# Side-chain changes in a minibinder against an Actinokineospora DUF4365 domain-containing protein

Target, the DUF4365 domain-containing protein: MVDHRRVVADRAINRVTSLFQESGHVVQRIDGHNDFGEDLYVSLNESRRPTGYTIAVQVKGGASYRSARGYRVRVRQHRDSWRKANAPVVCIVYDPTTDHLCWANASEQLRRTQHLRSIEVLRTDILNATSVDAFVQHMGQYIAAAREPAP

Starting minibinder: GARVRYFRRGGRNYFVVYDDGIFYPPQLLPSPPRDYRVSVFEYEELILVIFRHRRTGVPYVFTFRRRR

All structures and binding effects described here, however plausible, were computed rather than measured.

## Proline 59 to phenylalanine

The first candidate changed proline 59 to phenylalanine in the binder's fifth strand, where proline had touched target Ala85. According to the structural model, the change increased binding. The ring reached target Glu38, Tyr41, Ala56 and Val89 as well as Ala85. Proline suits strands poorly, so its removal may have mattered more than these contacts. This candidate became the reference, the best design so far.

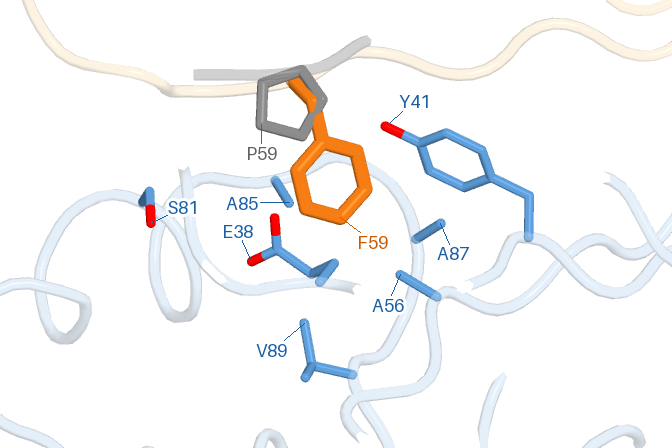
Proline 59 to phenylalanine near target Glu38, Tyr41, Ala56, Ala85 and Val89, with the old side chain gray, the new one orange and target residues blue. The close-ups each come from a single predicted structure, whose polar contacts are dashed; the discussion ignores those that don't recur across predictions.

## Serine 39 to arginine

Serine 39 to arginine altered a third-strand residue with no stable target contact. The binder bearing it was predicted to stick about as well as the reference. Arginine found no partner either, and was not retained.

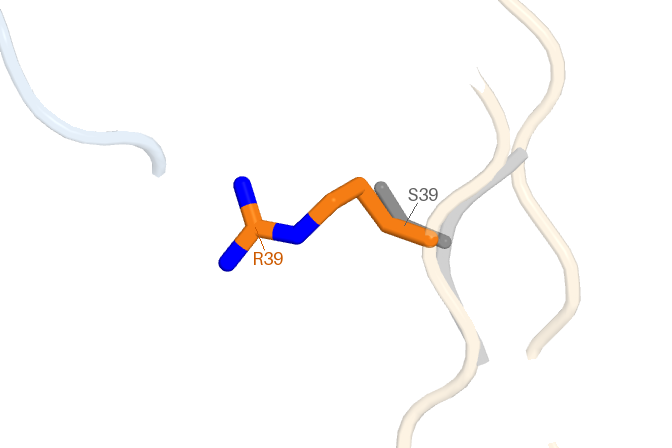
Serine 39 to arginine, with no target residue close enough to draw.

## Phenylalanine 59 to alanine

Phenylalanine 59 to alanine removed the ring from its pocket around target Tyr41, Ala56 and Val89. The modelled complex stayed about as stable as before. Alanine only grazed the target, but binder Leu48 and Val61 regained contacts with target Gln28 and Ala87, respectively. The earlier gain therefore probably owed much to losing proline. Phenylalanine was kept.

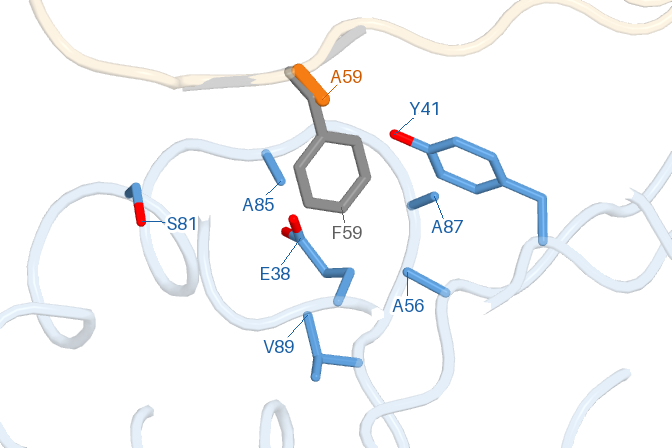
Phenylalanine 59 to alanine beside target Tyr41, Ala56, Ala85 and Val89.

## Threonine 63 to asparagine

Threonine 63 to asparagine replaced a fifth-strand residue that touched target Gly52 and hydrogen-bonded to target Thr54. The change was predicted to be neutral for binding. Asparagine preserved both interactions and added a hydrogen bond to the Gly52 backbone, suggesting that either small polar residue served. Threonine remained.

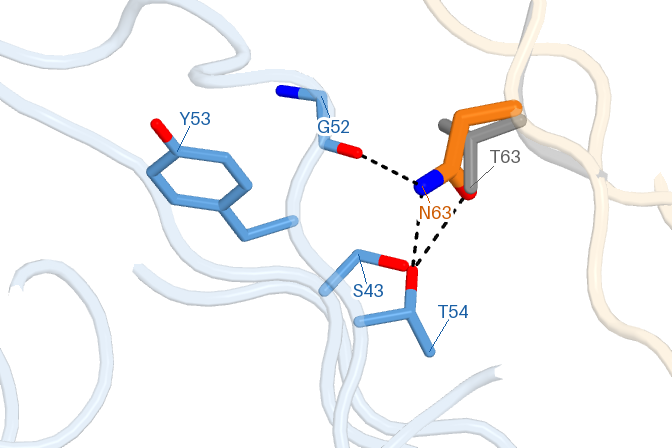
Threonine 63 to asparagine beside target Gly52 and Thr54.

## Arginine 54 to asparagine and phenylalanine 59 to tyrosine

This candidate combined arginine 54 to asparagine, in a loop that brushed target Phe36, with phenylalanine 59 to tyrosine in the pocket. In the model, the pair decreased binding. Asn54 had no lasting contact, while Tyr59 lost target Tyr41 and hydrogen-bonded to the backbone of target Asn86 and Ala87. The hydroxyl may have suited the largely nonpolar pocket poorly, but neither change was tested alone, and both were dropped.

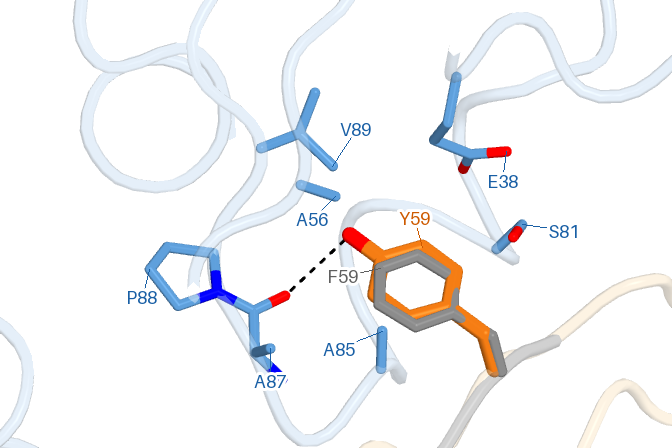
Phenylalanine 59 to tyrosine among target Glu38, Ala56, Ala85, Ala87 and Val89.

## Phenylalanine 41 to tryptophan and leucine 46 to glutamate

Phenylalanine 41 to tryptophan altered a third-strand ring lying against target Gln28, and leucine 46 to glutamate a fourth-strand residue touching target Val26 and Pro50. The candidate was expected to bind far worse than the reference. Trp41 still met Gln28, but Glu46 only skimmed target Ser43 and Pro50, and binder Thr63 lost its hydrogen bond to target Thr54. A charge on this nonpolar patch was a plausible cause, although the larger ring could have contributed. Neither was kept.

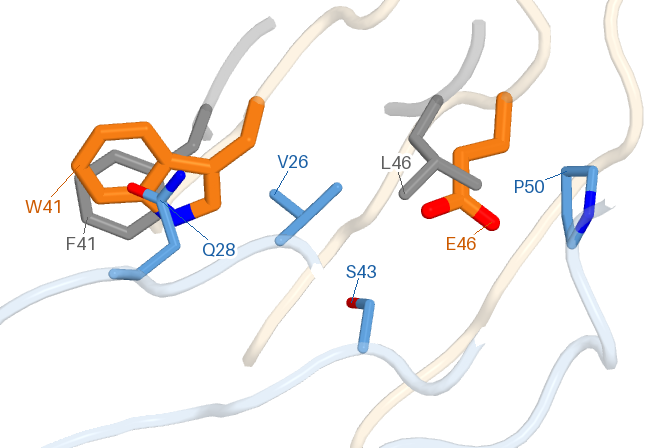
Leucine 46 to glutamate and phenylalanine 41 to tryptophan near target Val26, Gln28, Ser43 and Pro50.

## Phenylalanine 59 to tryptophan

Phenylalanine 59 to tryptophan enlarged the ring lying between target Glu38, Tyr41 and Val89. Owing to this change, the modelled complex weakened greatly. Tryptophan still occupied the pocket and hydrogen-bonded to Glu38, so the contacts did not explain the loss. Its bulk may have strained the fit, and it was rejected.

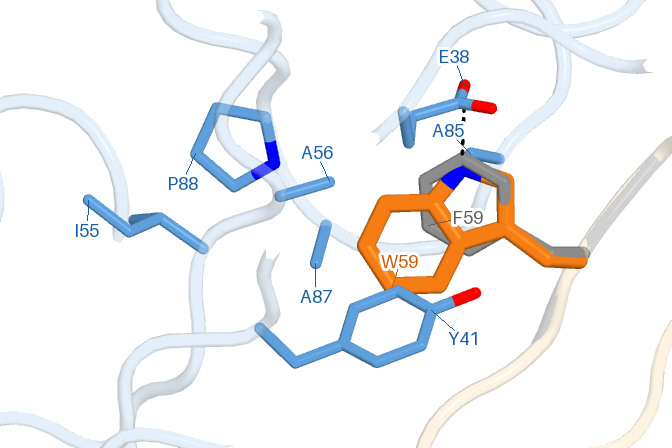
Phenylalanine 59 to tryptophan among target Glu38, Tyr41, Ala56, Ala85 and Ala87.

## Phenylalanine 59 to arginine

Phenylalanine 59 to arginine put a positive charge where the ring had touched target Glu38 and the pocket's nonpolar residues. Relative to the reference, this was predicted to be detrimental. Arg59 formed a salt bridge with Glu38 and touched target Tyr41, while binder Arg52 lost its bonds to both. The arginines apparently competed for the same partners, and phenylalanine stayed.

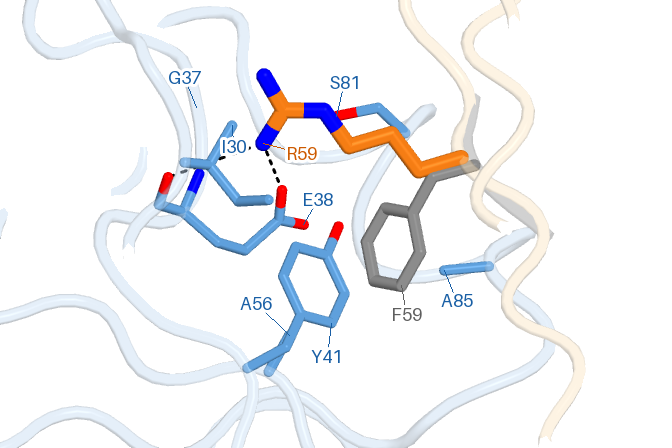
Phenylalanine 59 to arginine near target Glu38, Tyr41, Ala56 and Ala85.

## Glutamate 45 to leucine and arginine 65 to leucine

Glutamate 45 to leucine changed a loop residue that grazed target Arg48 and Pro50, and arginine 65 to leucine a fifth-strand residue close to the like-charged target Arg49. According to the model, the pair increased binding. Both leucines settled against Pro50. Nonpolar packing and relief of repulsion could each have helped, but their shares could not be separated. Both joined Phe59 in the new reference.

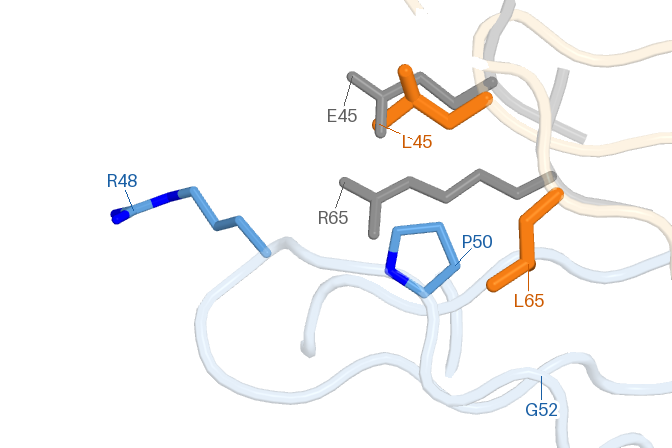
Glutamate 45 to leucine and arginine 65 to leucine near target Arg48, Pro50 and Gly52.

## Arginine 3 to glutamate and phenylalanine 23 to tryptophan

Arginine 3 to glutamate, in the first strand, accompanied phenylalanine 23 to tryptophan, in a loop; neither original residue had a persistent target contact. This binder was predicted to stick less well than the reference. The replacements also stayed clear of the target, yet binder Tyr43 lost its hydrogen bond to target Gln28, and binder Leu45 left target Pro50. The effect was presumably indirect, and the pair was discarded.

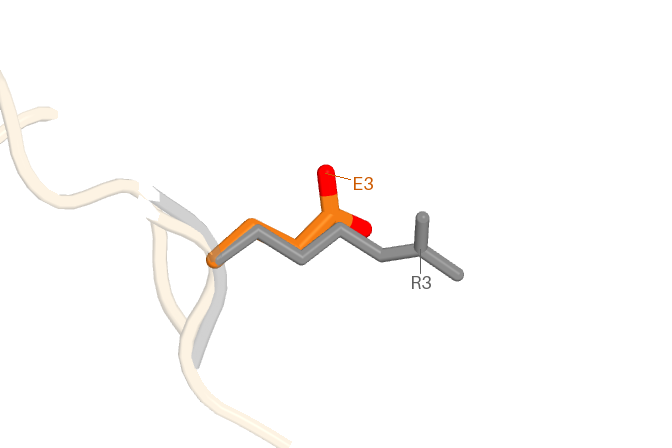
Arginine 3 to glutamate, with no target residue near enough to show.

## Arginine 34 to serine and serine 39 to arginine

Arginine 34 to serine, in a loop, was paired with serine 39 to arginine, both at positions lacking stable target contact. The computed complex held together much as before. Ser34 remained uninvolved and Arg39 merely brushed target Asp31, probably too lightly to matter. The reference stood.

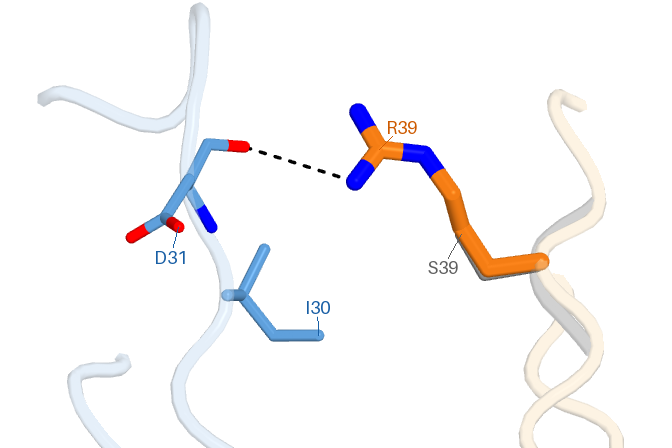
Serine 39 to arginine near target Ile30 and Asp31.

## Arginine 3 to glutamate

Arginine 3 to glutamate was then made alone, still away from the interface. The charge reversal was likely neutral for predicted binding, and was not adopted. Glutamate gained no contact, and the result implicated Trp23, alone or in combination, in the earlier loss.

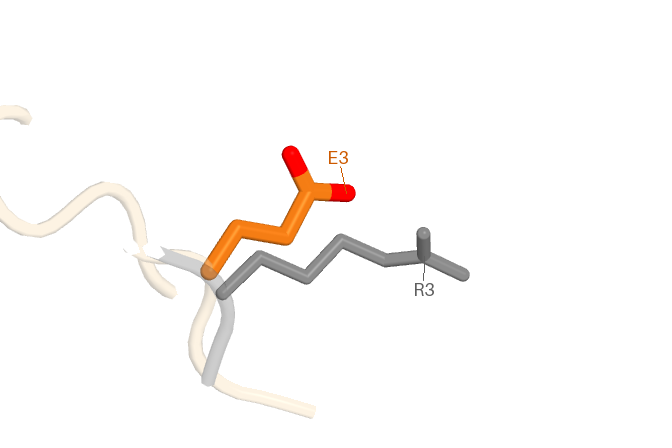
Arginine 3 to glutamate, with no target residue within drawing range.

## Phenylalanine 62 to arginine

Phenylalanine 62 to arginine replaced a fifth-strand residue that only grazed target Asn86. In the structural model, binding decreased. Arginine grazed Asn86 too, leaving the loss unexplained by contacts. Phenylalanine, which may have supported the binder's own fold, was retained.

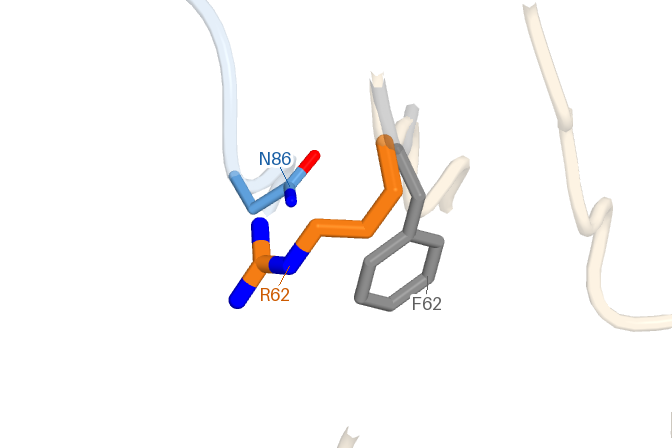
Phenylalanine 62 to arginine beside target Asn86.

## Tyrosine 43 to leucine

Tyrosine 43 to leucine changed a third-strand residue that lay against target Val26 and hydrogen-bonded to target Gln28. The candidate was expected to stick far worse than the reference. Leucine kept the Val26 contact but could not form the hydrogen bond, suggesting that nonpolar contact alone was insufficient. Tyrosine stayed.

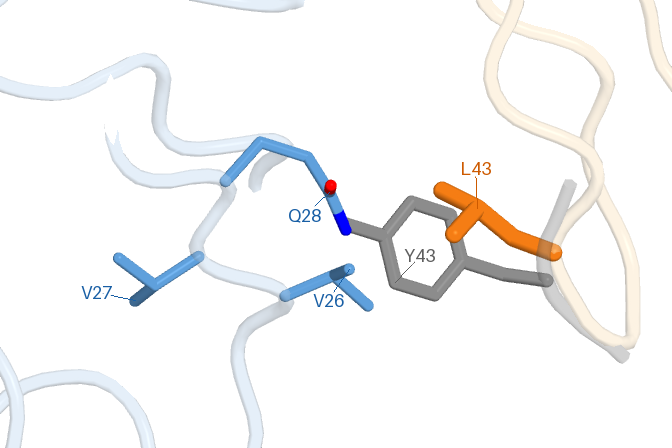
Tyrosine 43 to leucine beside target Val26, Val27 and Gln28.

## Arginine 52 to lysine

Arginine 52 to lysine altered a fourth-strand residue that touched target Phe36, formed a salt bridge with Glu38 and hydrogen-bonded to Tyr41. The modelled complex remained about as strong. Lysine exchanged those contacts for a salt bridge with target Asp39, so a positive charge near this acidic loop may have sufficed. Arginine was kept.

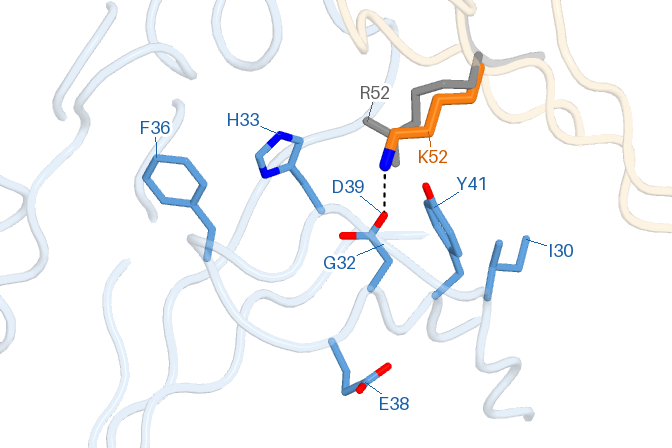
Arginine 52 to lysine near target Phe36, Glu38, Asp39 and Tyr41.

## Phenylalanine 41 to serine and leucine 45 to phenylalanine

Phenylalanine 41 to serine removed the ring against target Gln28, while leucine 45 to phenylalanine enlarged a residue touching target Pro50. Together they were predicted to be highly detrimental. Phe45 still met Pro50, and Ser41 hydrogen-bonded to Gln28, but binder Tyr43 lost its own bond to that residue. Disruption around Gln28 was a plausible cause, though neither change was isolated. Both were rejected.

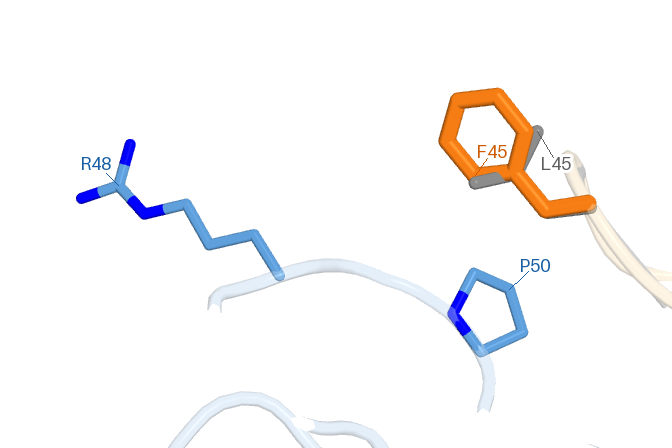
Leucine 45 to phenylalanine beside target Arg48 and Pro50.

## Tyrosine 43 to asparagine

Tyrosine 43 to asparagine put a short polar residue where the ring had spanned target Val26 and Gln28. According to the model, this decreased binding, and it was not kept. Asparagine hardly reached Val26 and made no bond to Gln28. Taken with the leucine result, this suggested a need for both tyrosine's reach and its hydroxyl.

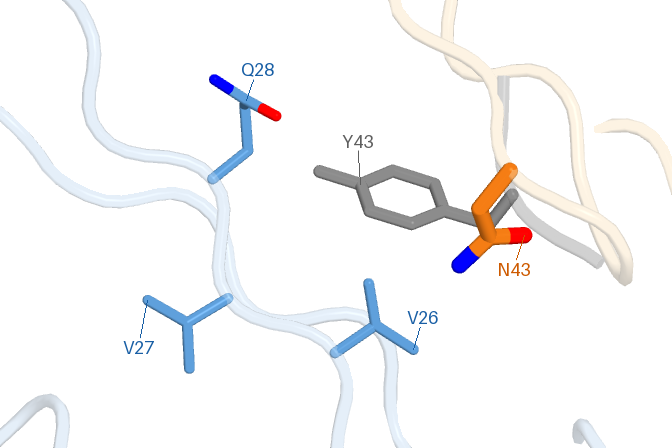
Tyrosine 43 to asparagine beside target Val26, Val27 and Gln28.

## What the predictions favored

The best design carried proline 59 to phenylalanine, glutamate 45 to leucine and arginine 65 to leucine. It was predicted to bind far better than the starting design, with a confidently modelled interface.

Final minibinder: GARVRYFRRGGRNYFVVYDDGIFYPPQLLPSPPRDYRVSVFEYELLILVIFRHRRTGVFYVFTFLRRR

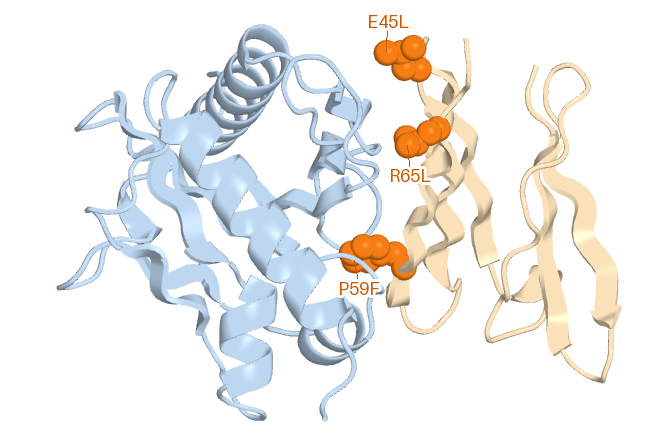
The final complex, with the target pale blue, the binder pale orange and side chains differing from the start as orange spheres.

The predictions favored binder Tyr43 and Phe41 against the target strand bearing Val26 and Gln28, and leucines at binder positions 45, 46 and 65 around target Pro50, although only Tyr43 among these was tested singly. Binder position 59 accepted phenylalanine or alanine, position 52 either arginine or lysine near the target's acidic loop, and position 63 a small polar residue bonding to target Thr54. Binder Ile50, Val58, Tyr60 and Val61 also lined the interface but were never varied.

The predictions disfavored proline, tryptophan, arginine and possibly tyrosine at binder position 59, replacement of Tyr43, arginine at position 62 and, less certainly, charged residues facing target Pro50. Additional hydrogen bonds or salt bridges did not in themselves improve predicted binding.